The target is the bacterial malonate decarboxylase acyl carrier protein. The site is a patch of loops and adjoining helix ends, and the binder is an antibody Fv. Every structure here is predicted, and every effect comes from comparing computed interfaces, with nothing measured.

Target sequence: MTKRGYVGVVASGDLEILVEPSPNDIAQVTIRTQTEGFGPIWQAIFDRFFQDNNIAAQIQINDFGATPGVVNLRLAQVVEVID

Starting design: VH: QVQLVQSGAEVKKPGASVKVSCKAFGYTFTDYYMHWVRQAPGQGLEWVGWIDMKSGQTRYAQKFQGRVTMTRDTSISTAYMELSRLRSDDTAVYYCARAKSPDTPPAFAYWGQGTMVTVSS VL: DIQMTQSPSSVSASVGDRVTIACQASQSIEDFLNWYQQRPGKAPQLLIYKASSLGSGVPSRFSGSGSGTDFTLTINSLQPEDFATYYCQQIYEYPFTFGGGTKLEIK

Here is the predicted structure of the unmutated complex.
């Protein structure tokens, strides 16, 4: 992939995902959470998601209190943006 | 060790406002959200919303949007929930609740004792 | 909103009995479901989180199972302190909705 992808919103109860080309052809997921939430679970879910879909990218996630339903929605959007 | 202590019972008339406090003990206050849950007499539980103690950011259930305001004072480890334009169906016990840990899905392991709010004419 | 439906609304049982309580979600919530116990006049207490994990200090006679839309709380060998109301709660999406409750009464 040759360009950045953006999904989500900076809003309470949501998240944003930035996807950029990886210089090393690997997936690196970095998650920023604010205070409380599903953060450690997100790390495992996102790592697995990008590995299973063979997406080599640098991925930055900002979590503003997201729930599993919102995460699933945003992951589906990521697949569409980078295809 | 972890303890949430709420303000006392309130009796209000329709149209008034109520502000319930929840003082936290035994943990780092700013590491958690505070959730609010209410229970009408003889009824089930209803989630009202949360406030992030660090940032003050809030999320409310849609049915309370526009009538509820959650605030905090980190200097005294106290969370507040204010509900305005009270109606008789707002009569309930209001609980503050904290999640088990900031690192797992929210499960309310710690609860205040509850504050009865009665709205009657 | 995700509707949580509990059944039965009440059940009578004796000390030593095995009881099951059902909770059904209006859409898949995966395993993002909690169970709470509430004794009369008291705040709720966490029993089960993430469908099947025991809360701290919860006796092993309590167990939870299920995923998707159908969930079960099981209490093996009822004790006198287990007579209470039980609520399920989904945390899959906002607002975090609870079931209507199941009251467990002494027979």
């Amino acid at each position: 992939m040759t360009k950045r992808g953006y999904v989500g919103v900076v809003a309470s109860g949501d998240l944003e995902i930035l996807v950029e080309p990886s210089p090393n052809d690997i997936a690196q997921v970095t998650i920023r959470t604010q205070t409380e939430g599903f953060g450690p679970i997100w790390q495992a879910i996102f790592d697995r998601f990008f590995q299973d879909n063979n997406i080599a990218a640098q991925i930055q996630i900002n979590d503003f209190g997201a729930t599993p339903g919102v995460v699933n929605l945003r992951l589906a959007q990521v697949v569409e943006v980078i295809d | 060790q972890v303890q949430l202590v709420q303000s006392g019972a309130e009796v209000k008339k329709p149209g008034a406002s109520v502000k319930v406090s929840c003082k936290a003990f035994g943990y780092t206050f700013t590491d958690y959200y505070m959730h609010w849950v209410r229970q009408a007499p003889g009824q089930g539980l209803e989630w009202v919303g949360w406030i992030d103690m660090k940032s003050g950011q809030t999320r409310y259930a849609q049915k309370f949007q526009g009538r509820v305001t959650m605030t905090r004072d980190t200097s005294i480890s106290t969370a507040y929930m204010e509900l305005s334009r009270l109606r008789s169906d707002d009569t309930a016990v209001y609980y503050c609740a904290r999640a088990k840990s900031p690192d797992t899905p929210p499960a309310f392991a710690y609860w205040g004792q509850g504050t009865m709010v009665t709205v009657s004419s | 909103d995700i509707q949580m439906t509990q059944s039965p609304s009440s059940v009578s049982a004796s000390v030593g009995d095995r009881v099951t309580i059902a909770c059904q979600a209006s859409q898949s919530i995966e395993d993002f479901l909690n169970w709470y116990q509430q004794r009369p006049g008291k705040a709720p207490q966490l029993l089960i989180y993430k469908a099947s994990s025991l809360g701290s200090g919860v006796p092993s006679r309590f167990s939870g199972s299920g995923s998707g839309t159908d969930f079960t709380l099981t209490i093996n060998s009822l004790q006198p302190e287990d007579f209470a109301t039980y609520y399920c709660q989904q945390i899959y999406e906002y607002p975090f909705t609870f079931g209507g409750g199941t009251k467990l009464e002494i027979k």

Numbering runs sequentially along each chain. Each candidate is made from the working design, the best so far, and compared with it.

What does heavy-chain P105N + light-chain F32R + Y94N do? Pro105 rests on target Phe38 and Ile41, Phe32 on target Phe38 and Pro68, and Tyr94 touches target Gly13, Gly65 and Thr67. The candidate scores far below the starting design. It cannot be placed reliably, perhaps because polar groups replace so much ring packing.

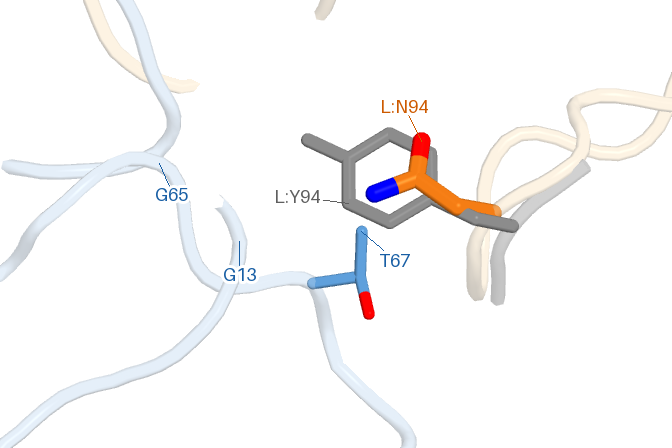
Light-chain Y94N is overlaid near target Gly13, Gly65 and Thr67, with the old side chain gray, the new orange and the target blue. Dashes in these pictures mark polar contacts in a single prediction; the text follows the consensus of the predictions, so the two can differ.

How does heavy-chain Y33K + light-chain Y92F fare? Tyr33 lies against target Thr35 and hydrogen-bonds to Glu36, while Tyr92 covers target Pro68 and Gly69 and bonds to Asn72. The pair is predicted to be harmful. No dependable structure emerges to show which substitution is responsible.

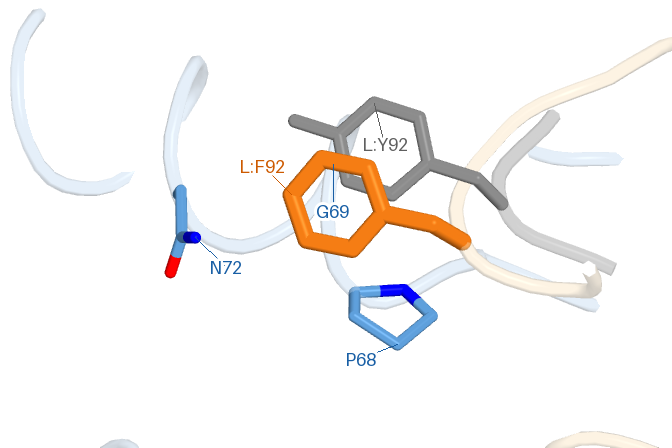
Light-chain Y92F appears with target Pro68, Gly69 and Asn72.

What about heavy-chain D103T, where Asp103 in CDR-H3 leans on target Pro40? It scores level with the working design and is not kept. Threonine also reaches Pro40, suggesting that this contact needs no negative charge.

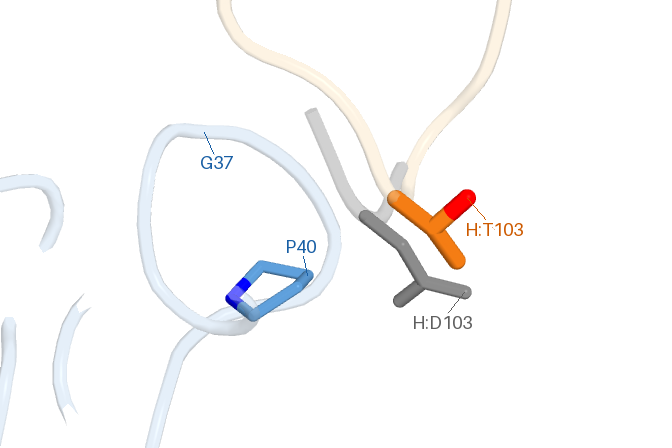
Heavy-chain D103T sits beside target Gly37 and Pro40.

Does heavy-chain T30E matter? Thr30 in CDR-H1 only grazes target Thr35. The substitution is predicted to be harmless, but brings no gain and is left out. Glutamate stays just as peripheral, which probably explains the tolerance.

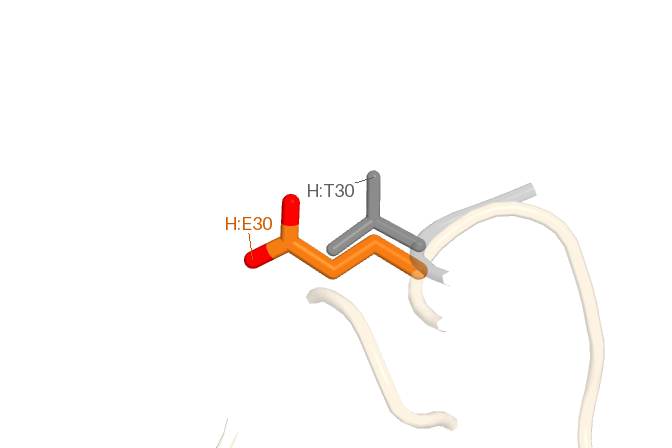
Heavy-chain T30E is shown with no target residue near enough to draw.

What follows from heavy-chain D103K + P105H + light-chain Y94L? Asp103 meets target Pro40, Pro105 meets target Phe38 and Ile41, and Tyr94 spans target Gly13, Gly65 and Thr67. This candidate scores below the working design. Its placement is uncertain, so crowding or added charge in CDR-H3 is only a possible cause.

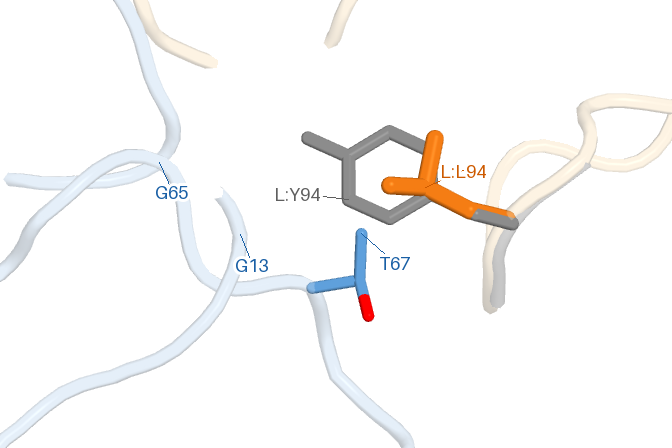
Light-chain Y94L is overlaid near target Gly13, Gly65 and Thr67.

How does heavy-chain Y33F + P105G compare? Tyr33 contacts target Thr35 and Glu36, its hydroxyl bonding to the Glu36 backbone, and Pro105 covers target Phe38 and Ile41. The pair is predicted to be helpful and enters the working design. Phe33 gives up the hydroxyl bond but keeps its own backbone bond to Glu36 and reaches target Gln34. Gly105 forms a backbone hydrogen bond with target Gly37. Removing the proline ring frees a backbone NH and may let the loops fit closer, though neither substitution can be credited alone.

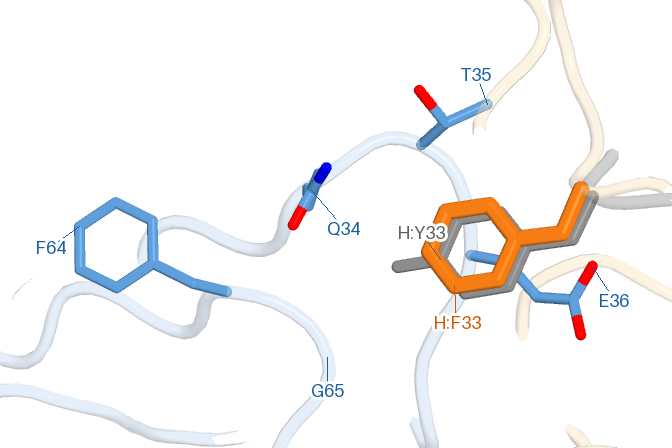
Heavy-chain Y33F is seen among target Gln34, Thr35, Glu36, Phe64 and Gly65.

What happens with heavy-chain Y32L, given that Tyr32 only brushes target Thr35 and Glu36? It scores below the working design. Leucine makes no lasting contact, and despite gains elsewhere, heavy-chain Pro102 loses its bond to target Gly37 and light-chain Phe32 leaves target Phe38. The tyrosine may support the neighboring loops.

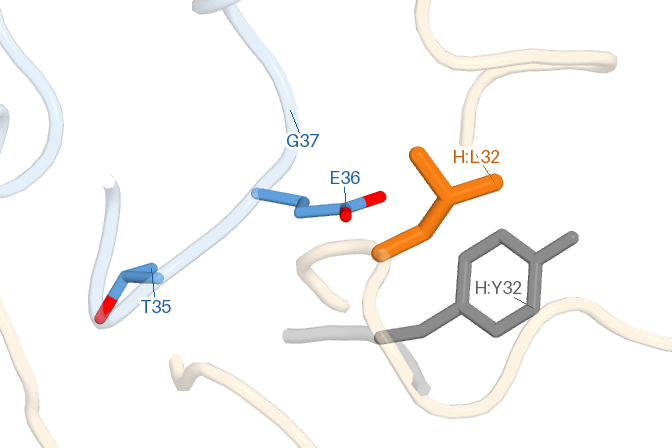
Heavy-chain Y32L appears with target Thr35, Glu36 and Gly37.

Where does heavy-chain F33K + T104L + light-chain E93D land? Phe33 lies along target Gln34 to Glu36, Thr104 skims target Gly37 and Phe38, and Glu93 skims target Thr67. It scores about level, so the working design stands. Lys33 hydrogen-bonds to target Gln34 and Glu36, the Leu104 backbone to target Gly37, and Asp93 to target Thr67. These bonds may offset the lost aromatic packing.

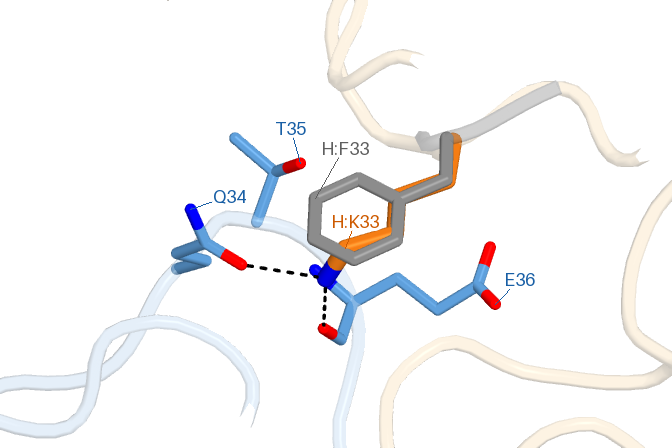
Heavy-chain F33K faces target Gln34, Thr35 and Glu36.

What is the effect of heavy-chain D103R? Asp103 now rests against target Gly39 and Pro40. Arginine is predicted to be very harmful, and no trustworthy complex results. Since threonine was tolerated, length or positive charge is a likelier cause than loss of the acid.

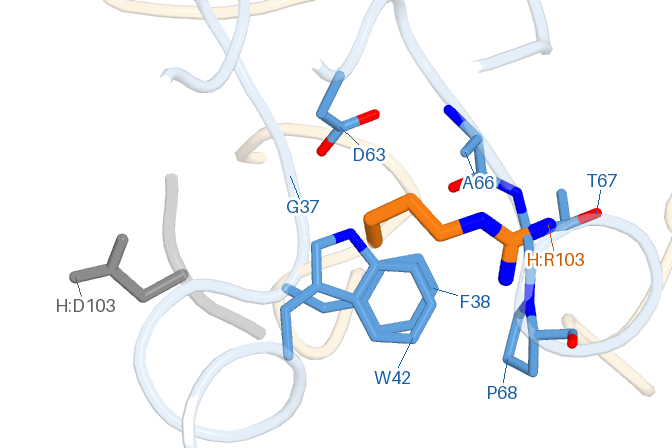
Heavy-chain D103R is overlaid near target Gly37, Phe38, Trp42 and Pro68.

And heavy-chain D103T + light-chain Y92F? Asp103 touches target Gly39 and Pro40, while Tyr92 runs along target Thr67 to Gly69 and bonds to Asn72. The pair is predicted to be harmless, though it is not adopted. Both positions keep their packing, and Phe92 keeps its backbone bonds, so the lost hydroxyl bond to Asn72 seems dispensable here.

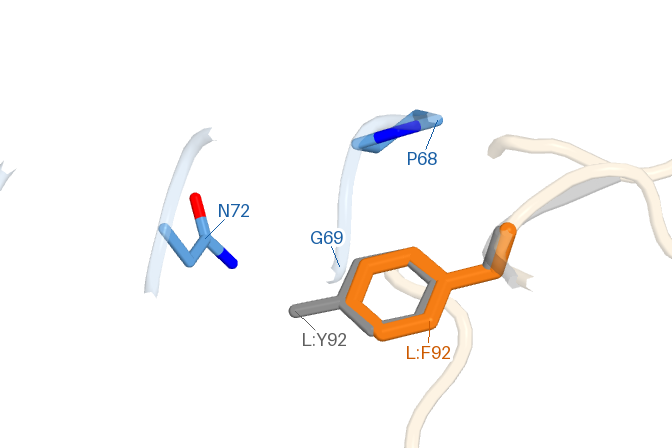
Light-chain Y92F lies beside target Pro68, Gly69 and Asn72.

What comes of heavy-chain D31S + D52L + light-chain E93K? Asp52 in CDR-H2 hydrogen-bonds to target Gln34 and Thr35, whereas Asp31 and Glu93 scarcely reach target Thr35 and Thr67, respectively. The result scores far below the working design, with no reliable placement. Leucine cannot make the side-chain bonds of Asp52, a plausible cause, although the other charge changes may contribute.

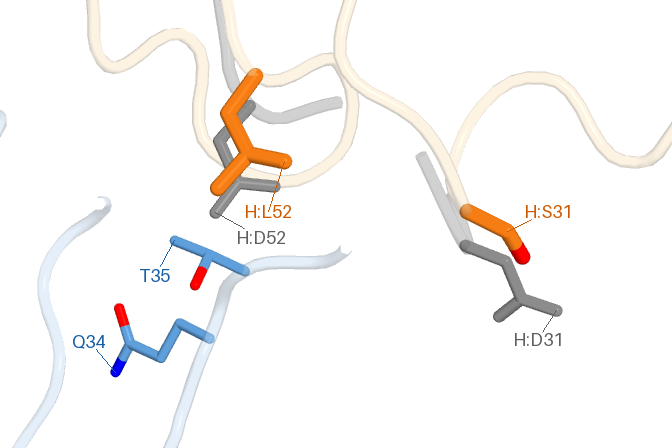
Heavy-chain D52L and D31S are drawn with target Gln34 and Thr35.

How does light-chain K50Q fare, where Lys50 in CDR-L2 presses on target Ile41? It scores above the working design and replaces it. Glutamine touches Ile41 only lightly, heavy-chain Phe33 trades target Gln34 for Gly65, and heavy-chain Asp52 settles against target Thr35. These shifts do not clearly explain the gain, but removing a charge beside a hydrophobic residue may help.

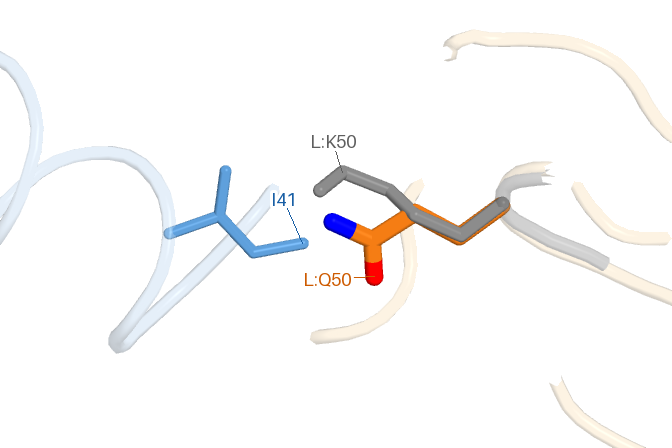
Light-chain K50Q appears next to target Ile41.

What does heavy-chain P102E + T104S + light-chain Y94L do? Pro102 shares a backbone bond with target Gly37, and Thr104 grazes target Gly37 and Phe38. Tyr94 rests on target Gly13 and Thr67 and bonds to the Gly65 backbone. Scoring far above the working design, this candidate takes its place. Glu102 keeps the Gly37 bond and adds packing against target Glu36, Ser104 gains a backbone bond to Gly37, and Leu94 retains the Thr67 contact. Heavy-chain Trp50 now bonds to target Ser12 and covers Gly13, though heavy-chain His35 and Thr58 lose hydrogen bonds. A more pliable CDR-H3 and extra room for Trp50 may both contribute.

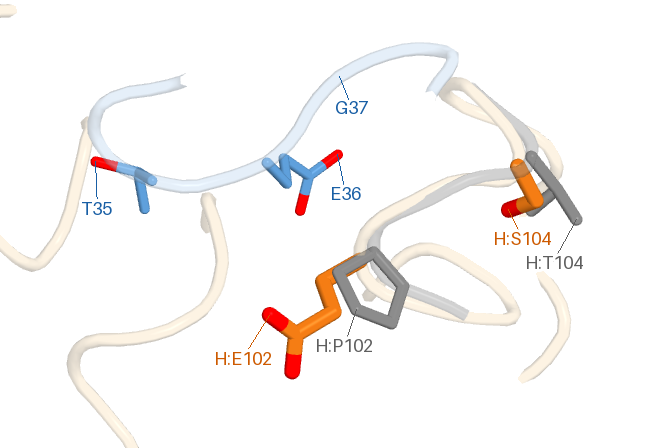
Heavy-chain P102E and T104S are shown with target Thr35, Glu36 and Gly37.

What about heavy-chain D31S + S104N + G105L? Asp31 brushes target Thr35 and Glu36, and Ser104 and Gly105 both bond to the backbone of target Gly37. Together the substitutions are predicted to be very harmful. Asn104 bonds to target Thr35 instead, Leu105 lies on target Ile41 and Pro68, and heavy-chain Phe33 loses target Glu36. The added bulk probably displaces the binder from this loop.

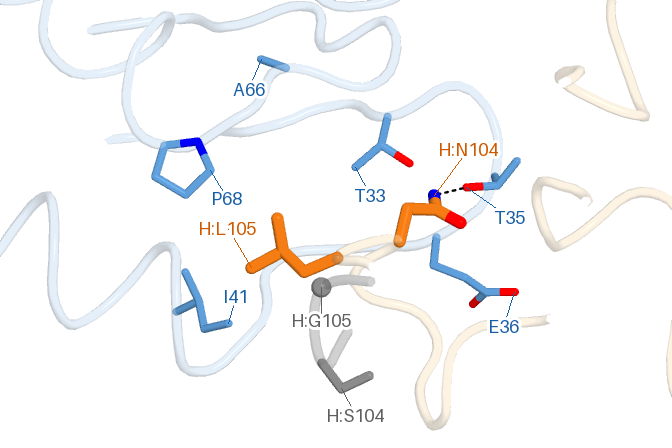
Heavy-chain S104N and G105L, with the old binder superimposed, appear near target Thr35, Glu36, Ile41 and Pro68.

How does heavy-chain D52K + E102P compare? Asp52 bonds to target Gln34 and Thr35, and Glu102 contacts target Glu36 and Gly37. The pair scores far below the working design and yields no dependable structure. Earlier designs accommodated Pro102, so suspicion falls on the long, positive Lys52, though restoring proline may also cost something.

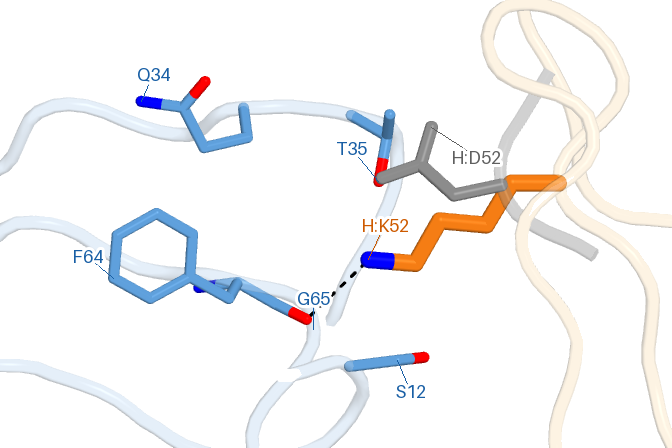
Heavy-chain D52K is drawn with target Ser12, Gln34, Thr35, Phe64 and Gly65.

The best design carries heavy-chain Y33F + P102E + T104S + P105G and light-chain K50Q + Y94L. It scores far above the start, and its interface is predicted with confidence.

Final design: VH: QVQLVQSGAEVKKPGASVKVSCKAFGYTFTDYFMHWVRQAPGQGLEWVGWIDMKSGQTRYAQKFQGRVTMTRDTSISTAYMELSRLRSDDTAVYYCARAKSEDSGPAFAYWGQGTMVTVSS VL: DIQMTQSPSSVSASVGDRVTIACQASQSIEDFLNWYQQRPGKAPQLLIYQASSLGSGVPSRFSGSGSGTDFTLTINSLQPEDFATYYCQQIYELPFTFGGGTKLEIK

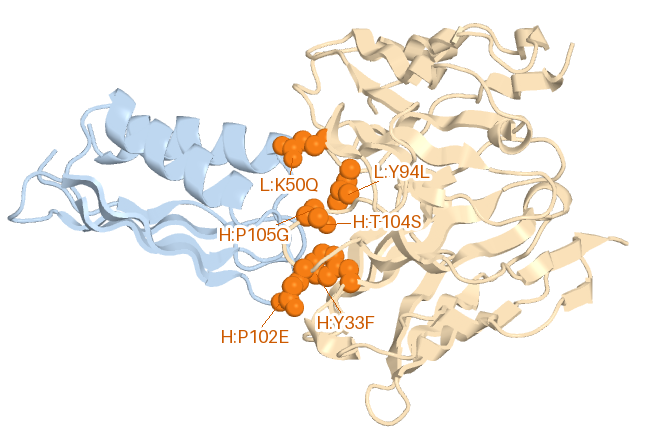
The whole complex shows the target in pale blue, the binder in pale orange and the substituted side chains as orange spheres.

The predictions favor a CDR-H3 whose backbone hydrogen-bonds to target Gly37, here through heavy-chain Glu102 and the small Ser104 and Gly105, with a short side chain at 103 against target Pro40. Target Gln34 to Glu36 suits heavy-chain Phe33 for packing and Asp52 for hydrogen bonds, while heavy-chain Trp50, Gln57 and Arg59 bond to target Ser12. Nonpolar side chains cover the rest: heavy-chain Pro106 and light-chain Phe32 and Ile91 on target Phe38, a ring at light-chain 92 on target Pro68, and light-chain Leu94 and Phe96 on target Thr67. Beside target Ile41, glutamine is preferred to lysine at light-chain 50.

In the heavy chain, the predictions disfavor arginine at 103 and leucine at 32. Less certainly, because the evidence comes from combined substitutions, they also disfavor replacing Asp52 or adding bulk at 105.